Q: The target is the CRISPR system Cms protein Csm2 from Mycobacterium tuberculosis: MSVIQDDYVKQAEVIRGLPKKKNGFELTTTQLRVLLSLTAQLFDEAQQSANPTLPRQLKEKVQYLRVRFVYQSGREDAVKTFVRNAKLLEALEGIGDSRDGLLRFCRYMEALAAYKKYLDPKDK

The starting binder is a nanobody, numbered sequentially along its chain: EVQLVESGGGLVQPGRSLTLSCAASGFIFRLFVMGWYRQAPGKQRELVAAILSSATLLADSVKGRFTISRDNAKNSIYLQMNSLRPEDTALYYCAATSLRTLDRYWGQGTQVTVSS

The two are predicted to dock like this:
């Protein structure tokens, strides 16, 4: 993935293209917030790590995150479409063992949530 | 063709244990999130447990009583159910979800009945 400025432009297009209904997006801010909350602890732990290679405990938490994203996608069609369109499972796989890769993934999630809120400010 | 075959269900008394098995075929096992769901009469199907590699997710209602495990050599998952309660009575389904497509596949289910 490109760095913050390039990711911001690409992230804008992903959110704009999500399915809509009469008064906003099918994806709700609450549904997106569930996914974001799952990444928040990982962001903090990765920032505190000095090692550019993720320690085993963080790698296990990335696998847990994949399980949770798959689960939420199976519960909510709007989440499934979002996870597919934003290529989140591909992005999670692409982290590999990289600390910087995990940090960028978490920042991507924050940007997606911020842009959804910007485009749909009254949605809860 | 994806196939999921559950076994190990039955009638047991409260407080007893039961182990469910699910044998999988027709897909690359490590590329799927595997899990157990259950459906009680009149209720929606709900997640019981899921596993990918060593990472596991358990429903709050079964934490401390149920354990999910995975044997990649046998393409199988297991649900160890201890301290069974009448509210655990349900049809238990094995499920497989592709990490690549998010397509989800179900087995036929195995009945677990917990009754005196």
């Amino acid at each position: 993935m490109s760095v913050i400025q390039d990711d911001y432009v690409k992230q804008a297009e992903v959110i704009r293209g999500l399915p809509k209904k009469k008064n906003g997006f099918e994806l709700t801010t609450t549904q997106l917030r569930v996914l974001l909350s799952l990444t928040a602890q990982l962001f903090d732990e990765a920032q505190q790590s000095a090692n550019p290679t993720l320690p085993r405990q963080l790698k296990e938490k990335v696998q847990y995150l994949r399980v949770r994203f798959v689960y939420q996608s199976g519960r909510e069609d709007a989440v499934k479409t979002f996870v597919r369109n934003a290529k989140l499972l591909e992005a999670l796989e692409g982290i590999g063992d990289s600390r910087d890769g995990l940090l960028r993934f978490c920042r991507y999630m924050e940007a997606l949530a911020a842009y959804k809120k910007y485009l749909d400010p009254k949605d809860k | 063709e994806v196939q999921l075959v559950e076994s190990g269900g039955g009638l047991v008394q409260p407080g007893r244990s039961l182990t469910l098995s699910c044998a999988a075929s027709g897909f690359i096992f490590r590329l799927f999130v595997m899990g157990w769901y259950r459906q009680a009469p009149g209720k929606q199907r709900e997640l019981v447990a899921a596993i990918l590699s060593s990472a596991t997710l358990l429903a709050d209602s079964v934490k401390g009583r149920f354990t999910i495990s995975r044997d990649n050599a046998k393409n199988s998952i297991y649900l160890q159910m201890n301290s069974l309660r009448p509210e655990d009575t349900a049809l238990y389904y094995c499920a497989a979800t592709s990490l690549r497509t998010l397509d989800r596949y179900w087995g036929q289910g195995t009945q677990v009945t917990v009754s005196s």

A: Every structure and outcome here comes from a model's predictions, with nothing measured in a lab.

Q: What happens with binder edits Thr97 to Leu and Leu99 to Val?

A: In CDR3, Thr97 rests against target Val70, while Leu99 grazes target Arg66, Val70 and Leu89. The design ranks far lower, and the model cannot place it reliably. Leucine may crowd position 97, but either edit could be responsible. Both are dropped.

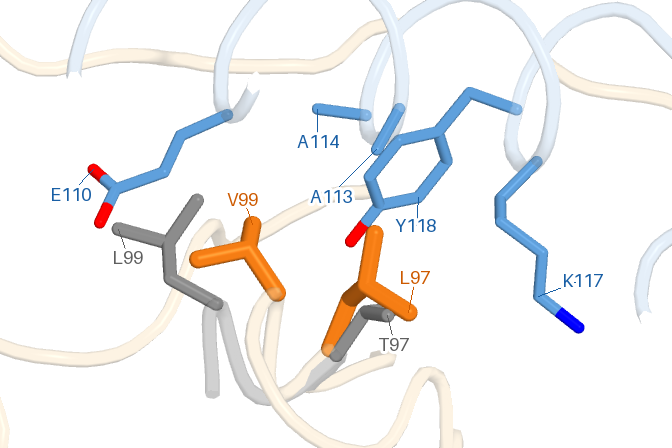
Thr97 to Leu and Leu99 to Val, with the old binder overlaid on the new pose, old side chains gray, new ones orange, and target Glu110, Ala113, Ala114, Lys117 and Tyr118 blue. In every panel, a dashed line is a polar contact in that particular model; some don't hold up in repeat predictions, and the text doesn't count them.

Q: What about Ser53 to Asp with Thr56 to Ala?

A: In CDR2, Ser53 has no consistent partner and Thr56 only brushes target Tyr64. Computed binding goes up, making this the running best. Asp53 hydrogen-bonds to target Gln63, Ala56 still brushes Tyr64, and binder Leu52 loses its packing against target Val67. A carboxylate is a good acceptor for glutamine's amide, which may explain the gain, though the edits are not separated.

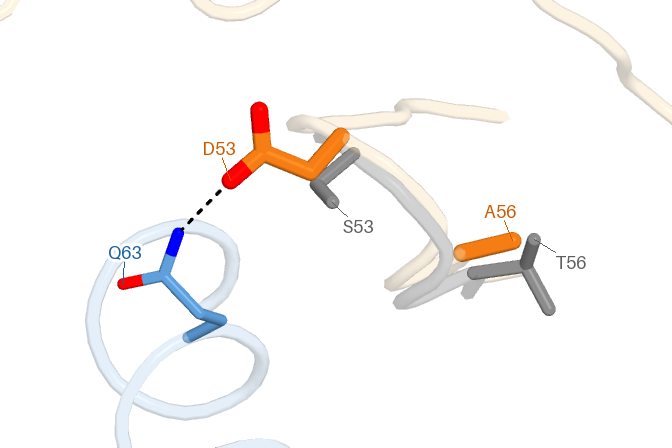
Ser53 to Asp and Thr56 to Ala, with target Gln63.

Q: And Val33 to Leu with Asp53 to Asn?

A: Val33, in CDR1, sits against target Val70, and Asp53 holds that bond to Gln63. The predicted effect is strongly negative, so neither edit stays. No dependable pose emerges. Extra bulk at 33 or the lost charge at 53 could be the cause.

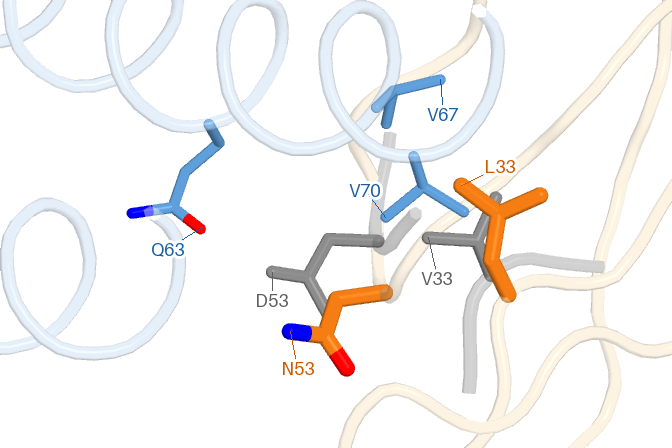
Val33 to Leu and Asp53 to Asn, with target Gln63, Val67 and Val70.

Q: How does Leu57 to Phe fare?

A: Leu57, in CDR2, nestles among Tyr64, Val67, Arg68 and Tyr71 on a target helix. The design ranks lower and is set aside. Phe57 keeps only Tyr64 and Arg68, and binder Arg104 loses its packing and backbone hydrogen bond at target Gly74. Binder Leu52, Ser54 and Leu99 gain contacts with target Gln63, Glu60 and Arg66, respectively. The ring may shift the binder at a cost those gains do not cover.

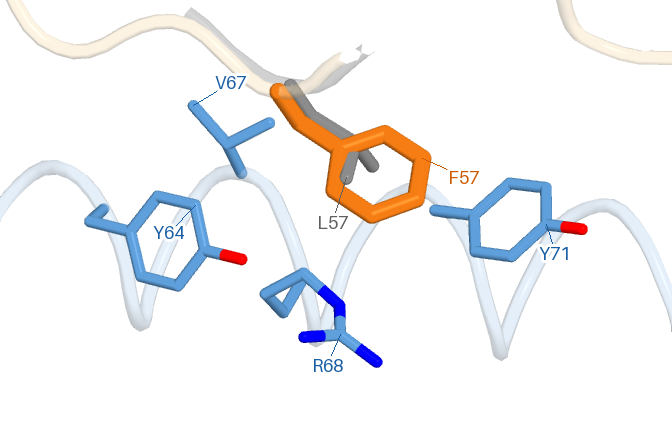
Leu57 to Phe, with target Tyr64, Val67, Arg68 and Tyr71.

Q: What do Leu99 to Lys and Arg104 to Leu do?

A: Leu99 touches the target only lightly, while Arg104, also in CDR3, lies against target Gly74 and bonds to its backbone. Computed binding is about level, and the running best stands. The pose changes, however: Lys99 meets target Glu110, and Leu104 meets target Lys117 and Pro121. The tie therefore says little about whether the original site tolerates these edits.

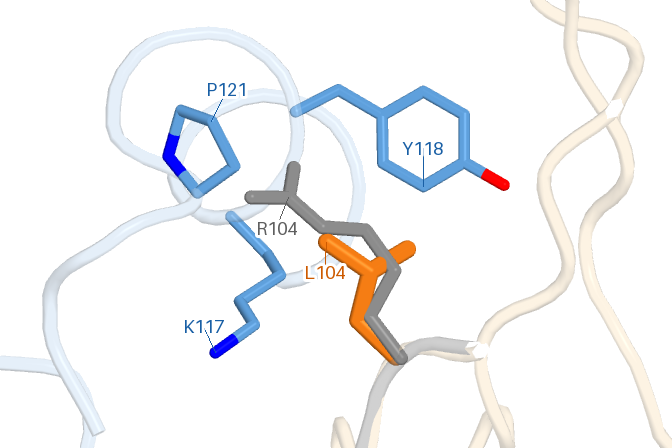
Arg104 to Leu, with the old binder overlaid on the new pose near target Lys117, Tyr118 and Pro121.

Q: What about Leu57 to Asp?

A: Leu57 covers target Tyr64, Val67, Arg68 and Tyr71. This edit is expected to hurt badly and is discarded. The model finds no convincing pose, probably because burying a short, charged side chain against a largely nonpolar patch is costly, even with Arg68 nearby.

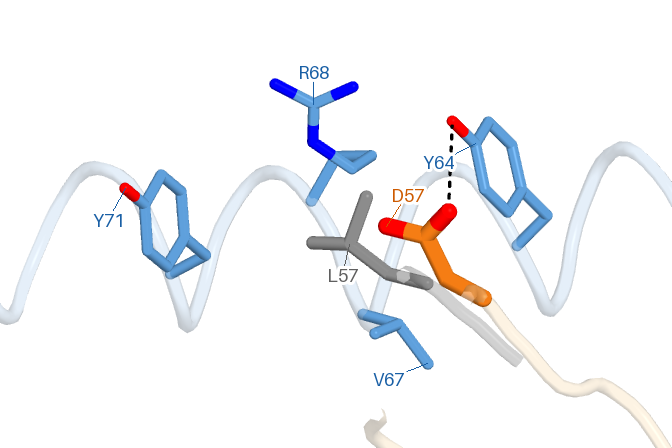
Leu57 to Asp, with target Tyr64, Val67, Arg68 and Tyr71.

Q: And Ile28 to Thr with Leu57 to Phe?

A: Ile28, in CDR1, makes no lasting target contact, and Leu57 occupies the same patch. Computed binding goes down, so both edits are dropped. Thr28 finds no partner, and Phe57 touches target Tyr64, Arg68 and Tyr71. Binder Leu99 gains target Arg66, but Arg104 again loses Gly74. The resemblance to Phe57 alone suggests that Thr28 changes little.

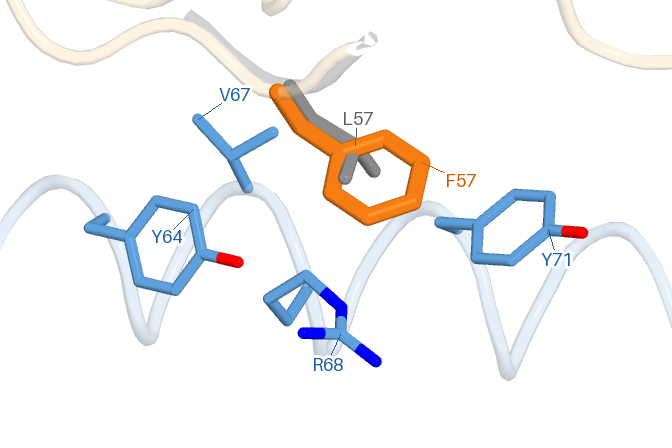
Leu57 to Phe, with target Tyr64, Val67, Arg68 and Tyr71.

Q: How about Leu57 to Phe with Leu58 to Tyr?

A: Leu57 has its usual helix contacts, while neighboring Leu58 has no regular target partner. The predicted effect is positive, and both edits enter the running best. Phe57 lies against target Tyr64, Arg68 and Tyr71, and binder Arg104 keeps its bond to Gly74. Since Phe57 alone ranks lower, Tyr58 makes the difference here. It has no steady target contact to explain this, but might help position the loop.

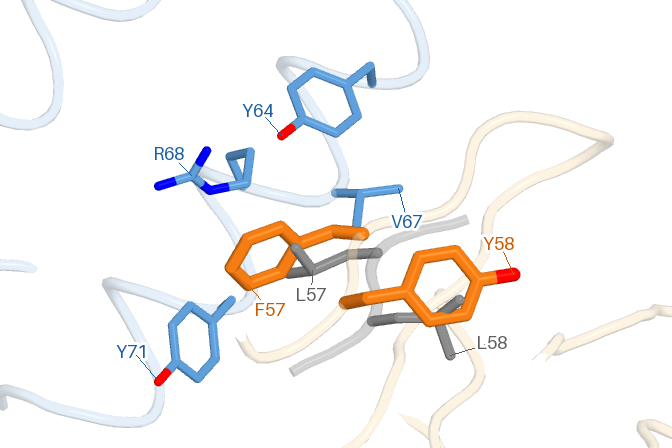
Leu57 to Phe and Leu58 to Tyr, with target Tyr64, Val67, Arg68 and Tyr71.

Q: What follows from Phe57 to Ser and Arg104 to Asn?

A: Phe57 contacts target Tyr64, Arg68 and Tyr71, and Arg104 bonds to the target's Gly74 backbone. Computed binding goes down sharply, and neither edit is kept. There is no trustworthy pose to inspect, but the smaller, polar replacements plausibly give up both the packing and the reach.

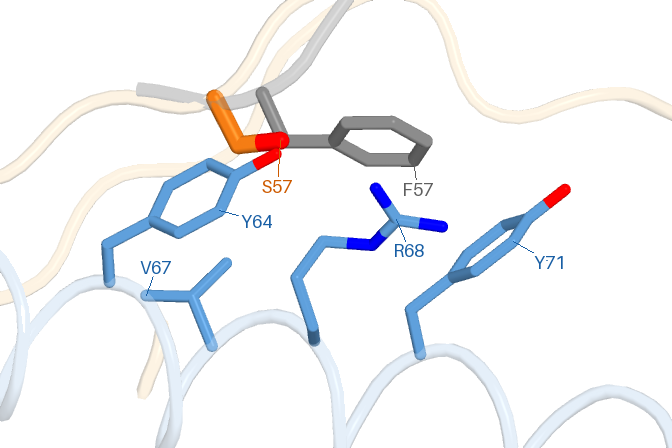
Phe57 to Ser, with target Tyr64, Val67, Arg68 and Tyr71.

Q: And Phe57 to Leu with Thr97 to Asn?

A: Phe57 sits on the target's two tyrosines and Arg68, and Thr97 on its Val70. The design ranks about the same, leaving the running best unchanged. Leu57 adds target Val67, Asn97 keeps Val70, and binder Arg100 gains a salt bridge to target Glu93. Both edits may be tolerated, or their effects may cancel.

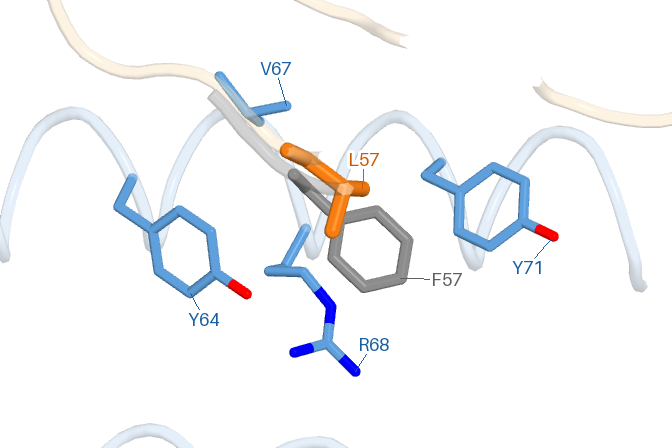
Phe57 to Leu, with target Tyr64, Val67, Arg68 and Tyr71.

Q: What if Phe57 to Leu comes with Arg104 to Glu?

A: Phe57 starts on that same patch, and Arg104 at target Gly74. This pair is expected to hurt greatly and is not kept. Leu57 makes its familiar contacts, and binder Leu52, Leu99 and Leu102 gain packing, but Glu104 hardly reaches Gly74. Glutamate cannot donate a hydrogen bond to a backbone carbonyl as arginine can, so it is the likelier cause, although it is not isolated.

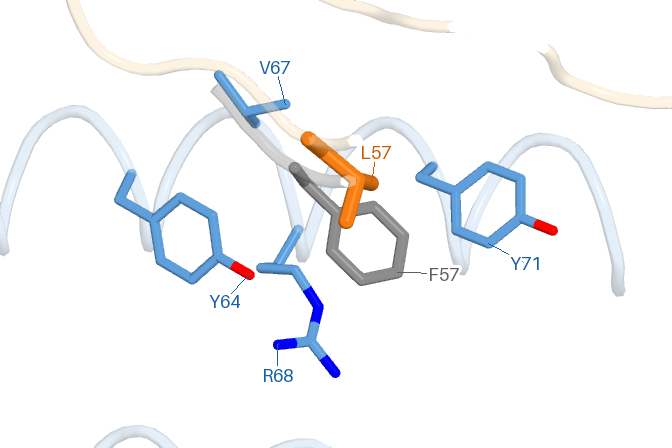
Phe57 to Leu, with target Tyr64, Val67, Arg68 and Tyr71.

Q: How do Ala56 to Thr and Phe57 to Leu fare?

A: Ala56 skims target Tyr64, while Phe57 presses on Tyr64, Arg68 and Tyr71. The design ranks lower, so Ala56 and Phe57 stay. Thr56 still only skims Tyr64. Binder Leu57 and Leu52 pick up target Val67 as Val33 loses it, and Leu99 gains target Leu89. Alanine may suit the loop better, but the contacts give no clear explanation.

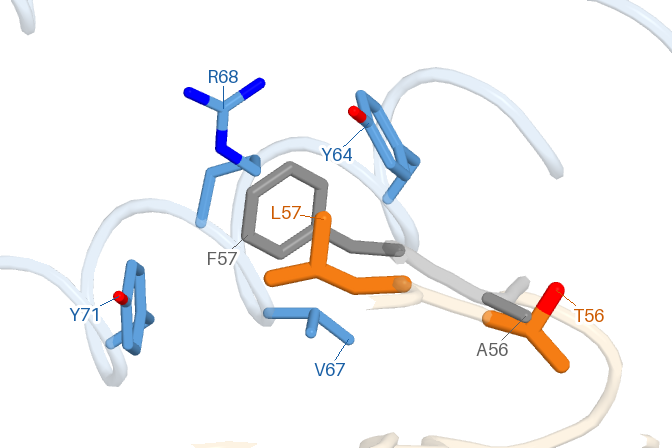
Phe57 to Leu and Ala56 to Thr, with target Tyr64, Val67, Arg68 and Tyr71.

Q: What about Ala50 to Leu?

A: Ala50, in CDR2, scarcely reaches target Val67. The edit is expected to help and joins the running best. Leu50 fits against target Val67 and Tyr71, while binder Val33 gives up Val67. The longer nonpolar side chain probably fills space that alanine leaves open.

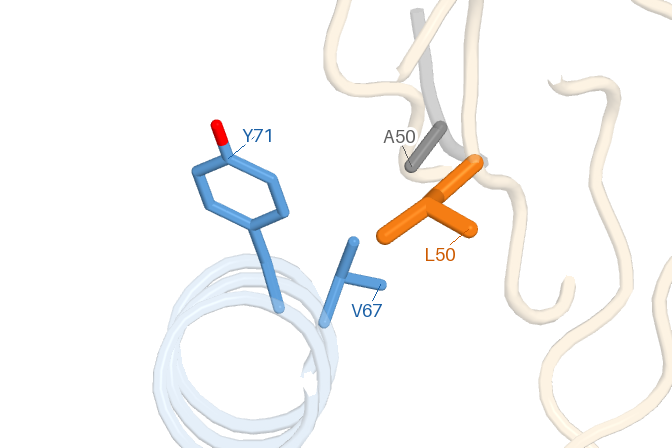
Ala50 to Leu, with target Val67 and Tyr71.

Q: And Arg104 to Met?

A: In the running best, Arg104 only grazes target Gly74. The predicted effect is large and negative, with no reliable pose, so arginine stays. So faint a contact does not explain the drop. Methionine is also long and flexible, which suggests that arginine's charge or hydrogen bonding matters for this binding site.

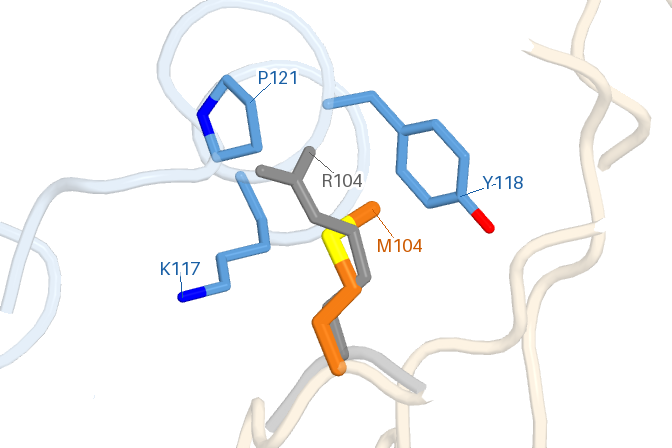
Arg104 to Met, with the old binder overlaid on the new pose near target Lys117, Tyr118 and Pro121.

Q: What does Leu52 to Asp do?

A: Leu52, in CDR2, leans on target Arg66. Computed binding goes down, and the edit is dropped. Asp52 forms a salt bridge with Arg66, hydrogen-bonds to target Gln63, and touches Gln63 and Val67, while binder Leu102 loses target Val70. The new polar bonds may not repay the cost of stripping water from aspartate and losing nonpolar packing.

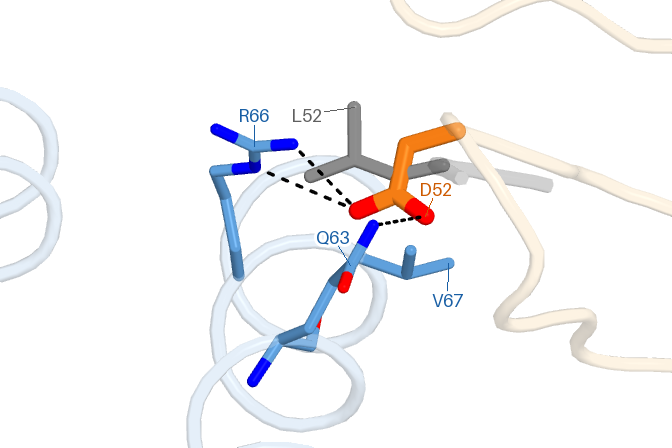
Leu52 to Asp, with target Gln63, Arg66 and Val67.

Q: Which design is best overall?

A: The one carrying Ala50 to Leu, Ser53 to Asp, Thr56 to Ala, Leu57 to Phe and Leu58 to Tyr. It ranks far higher than the start, and its interface is confidently predicted. Its sequence is: EVQLVESGGGLVQPGRSLTLSCAASGFIFRLFVMGWYRQAPGKQRELVALILDSAAFYADSVKGRFTISRDNAKNSIYLQMNSLRPEDTALYYCAATSLRTLDRYWGQGTQVTVSS

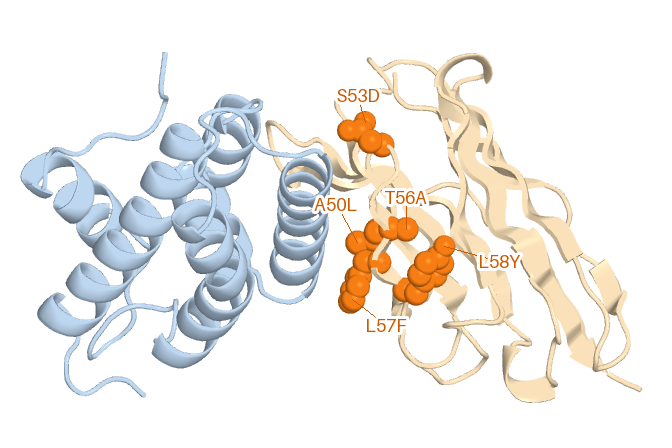
The whole final complex, with the target pale blue, the binder pale orange, and side chains that differ from the start as orange spheres.

Q: What does this target want from a binder?

A: The predictions favor nonpolar cover for its helical surface. Binder Leu50 covers target Val67 and Tyr71, framework Leu47 also meets Tyr71, and Phe57 spans Tyr64, Arg68 and Tyr71. Phe57 is favored only alongside Tyr58, and leucine appears workable at 57 too. Compact binder residues Val33 and Thr97 meet target Val70, Leu52 and Leu99 flank target Arg66, and Leu102 reaches target Val70, Ser73, Lys80, Val83 and Leu89, though no edit probes it.

Around that core, the predictions favor binder Asp53 bonding to target Gln63, introduced together with Ala56, and arginine at 104 despite its faint final contact. They disfavor aspartate at 52 or 57 and methionine at 104. Less certainly, because the edits come in pairs, they also disfavor leucine at 33 or 97, serine at 57, and glutamate or asparagine at 104.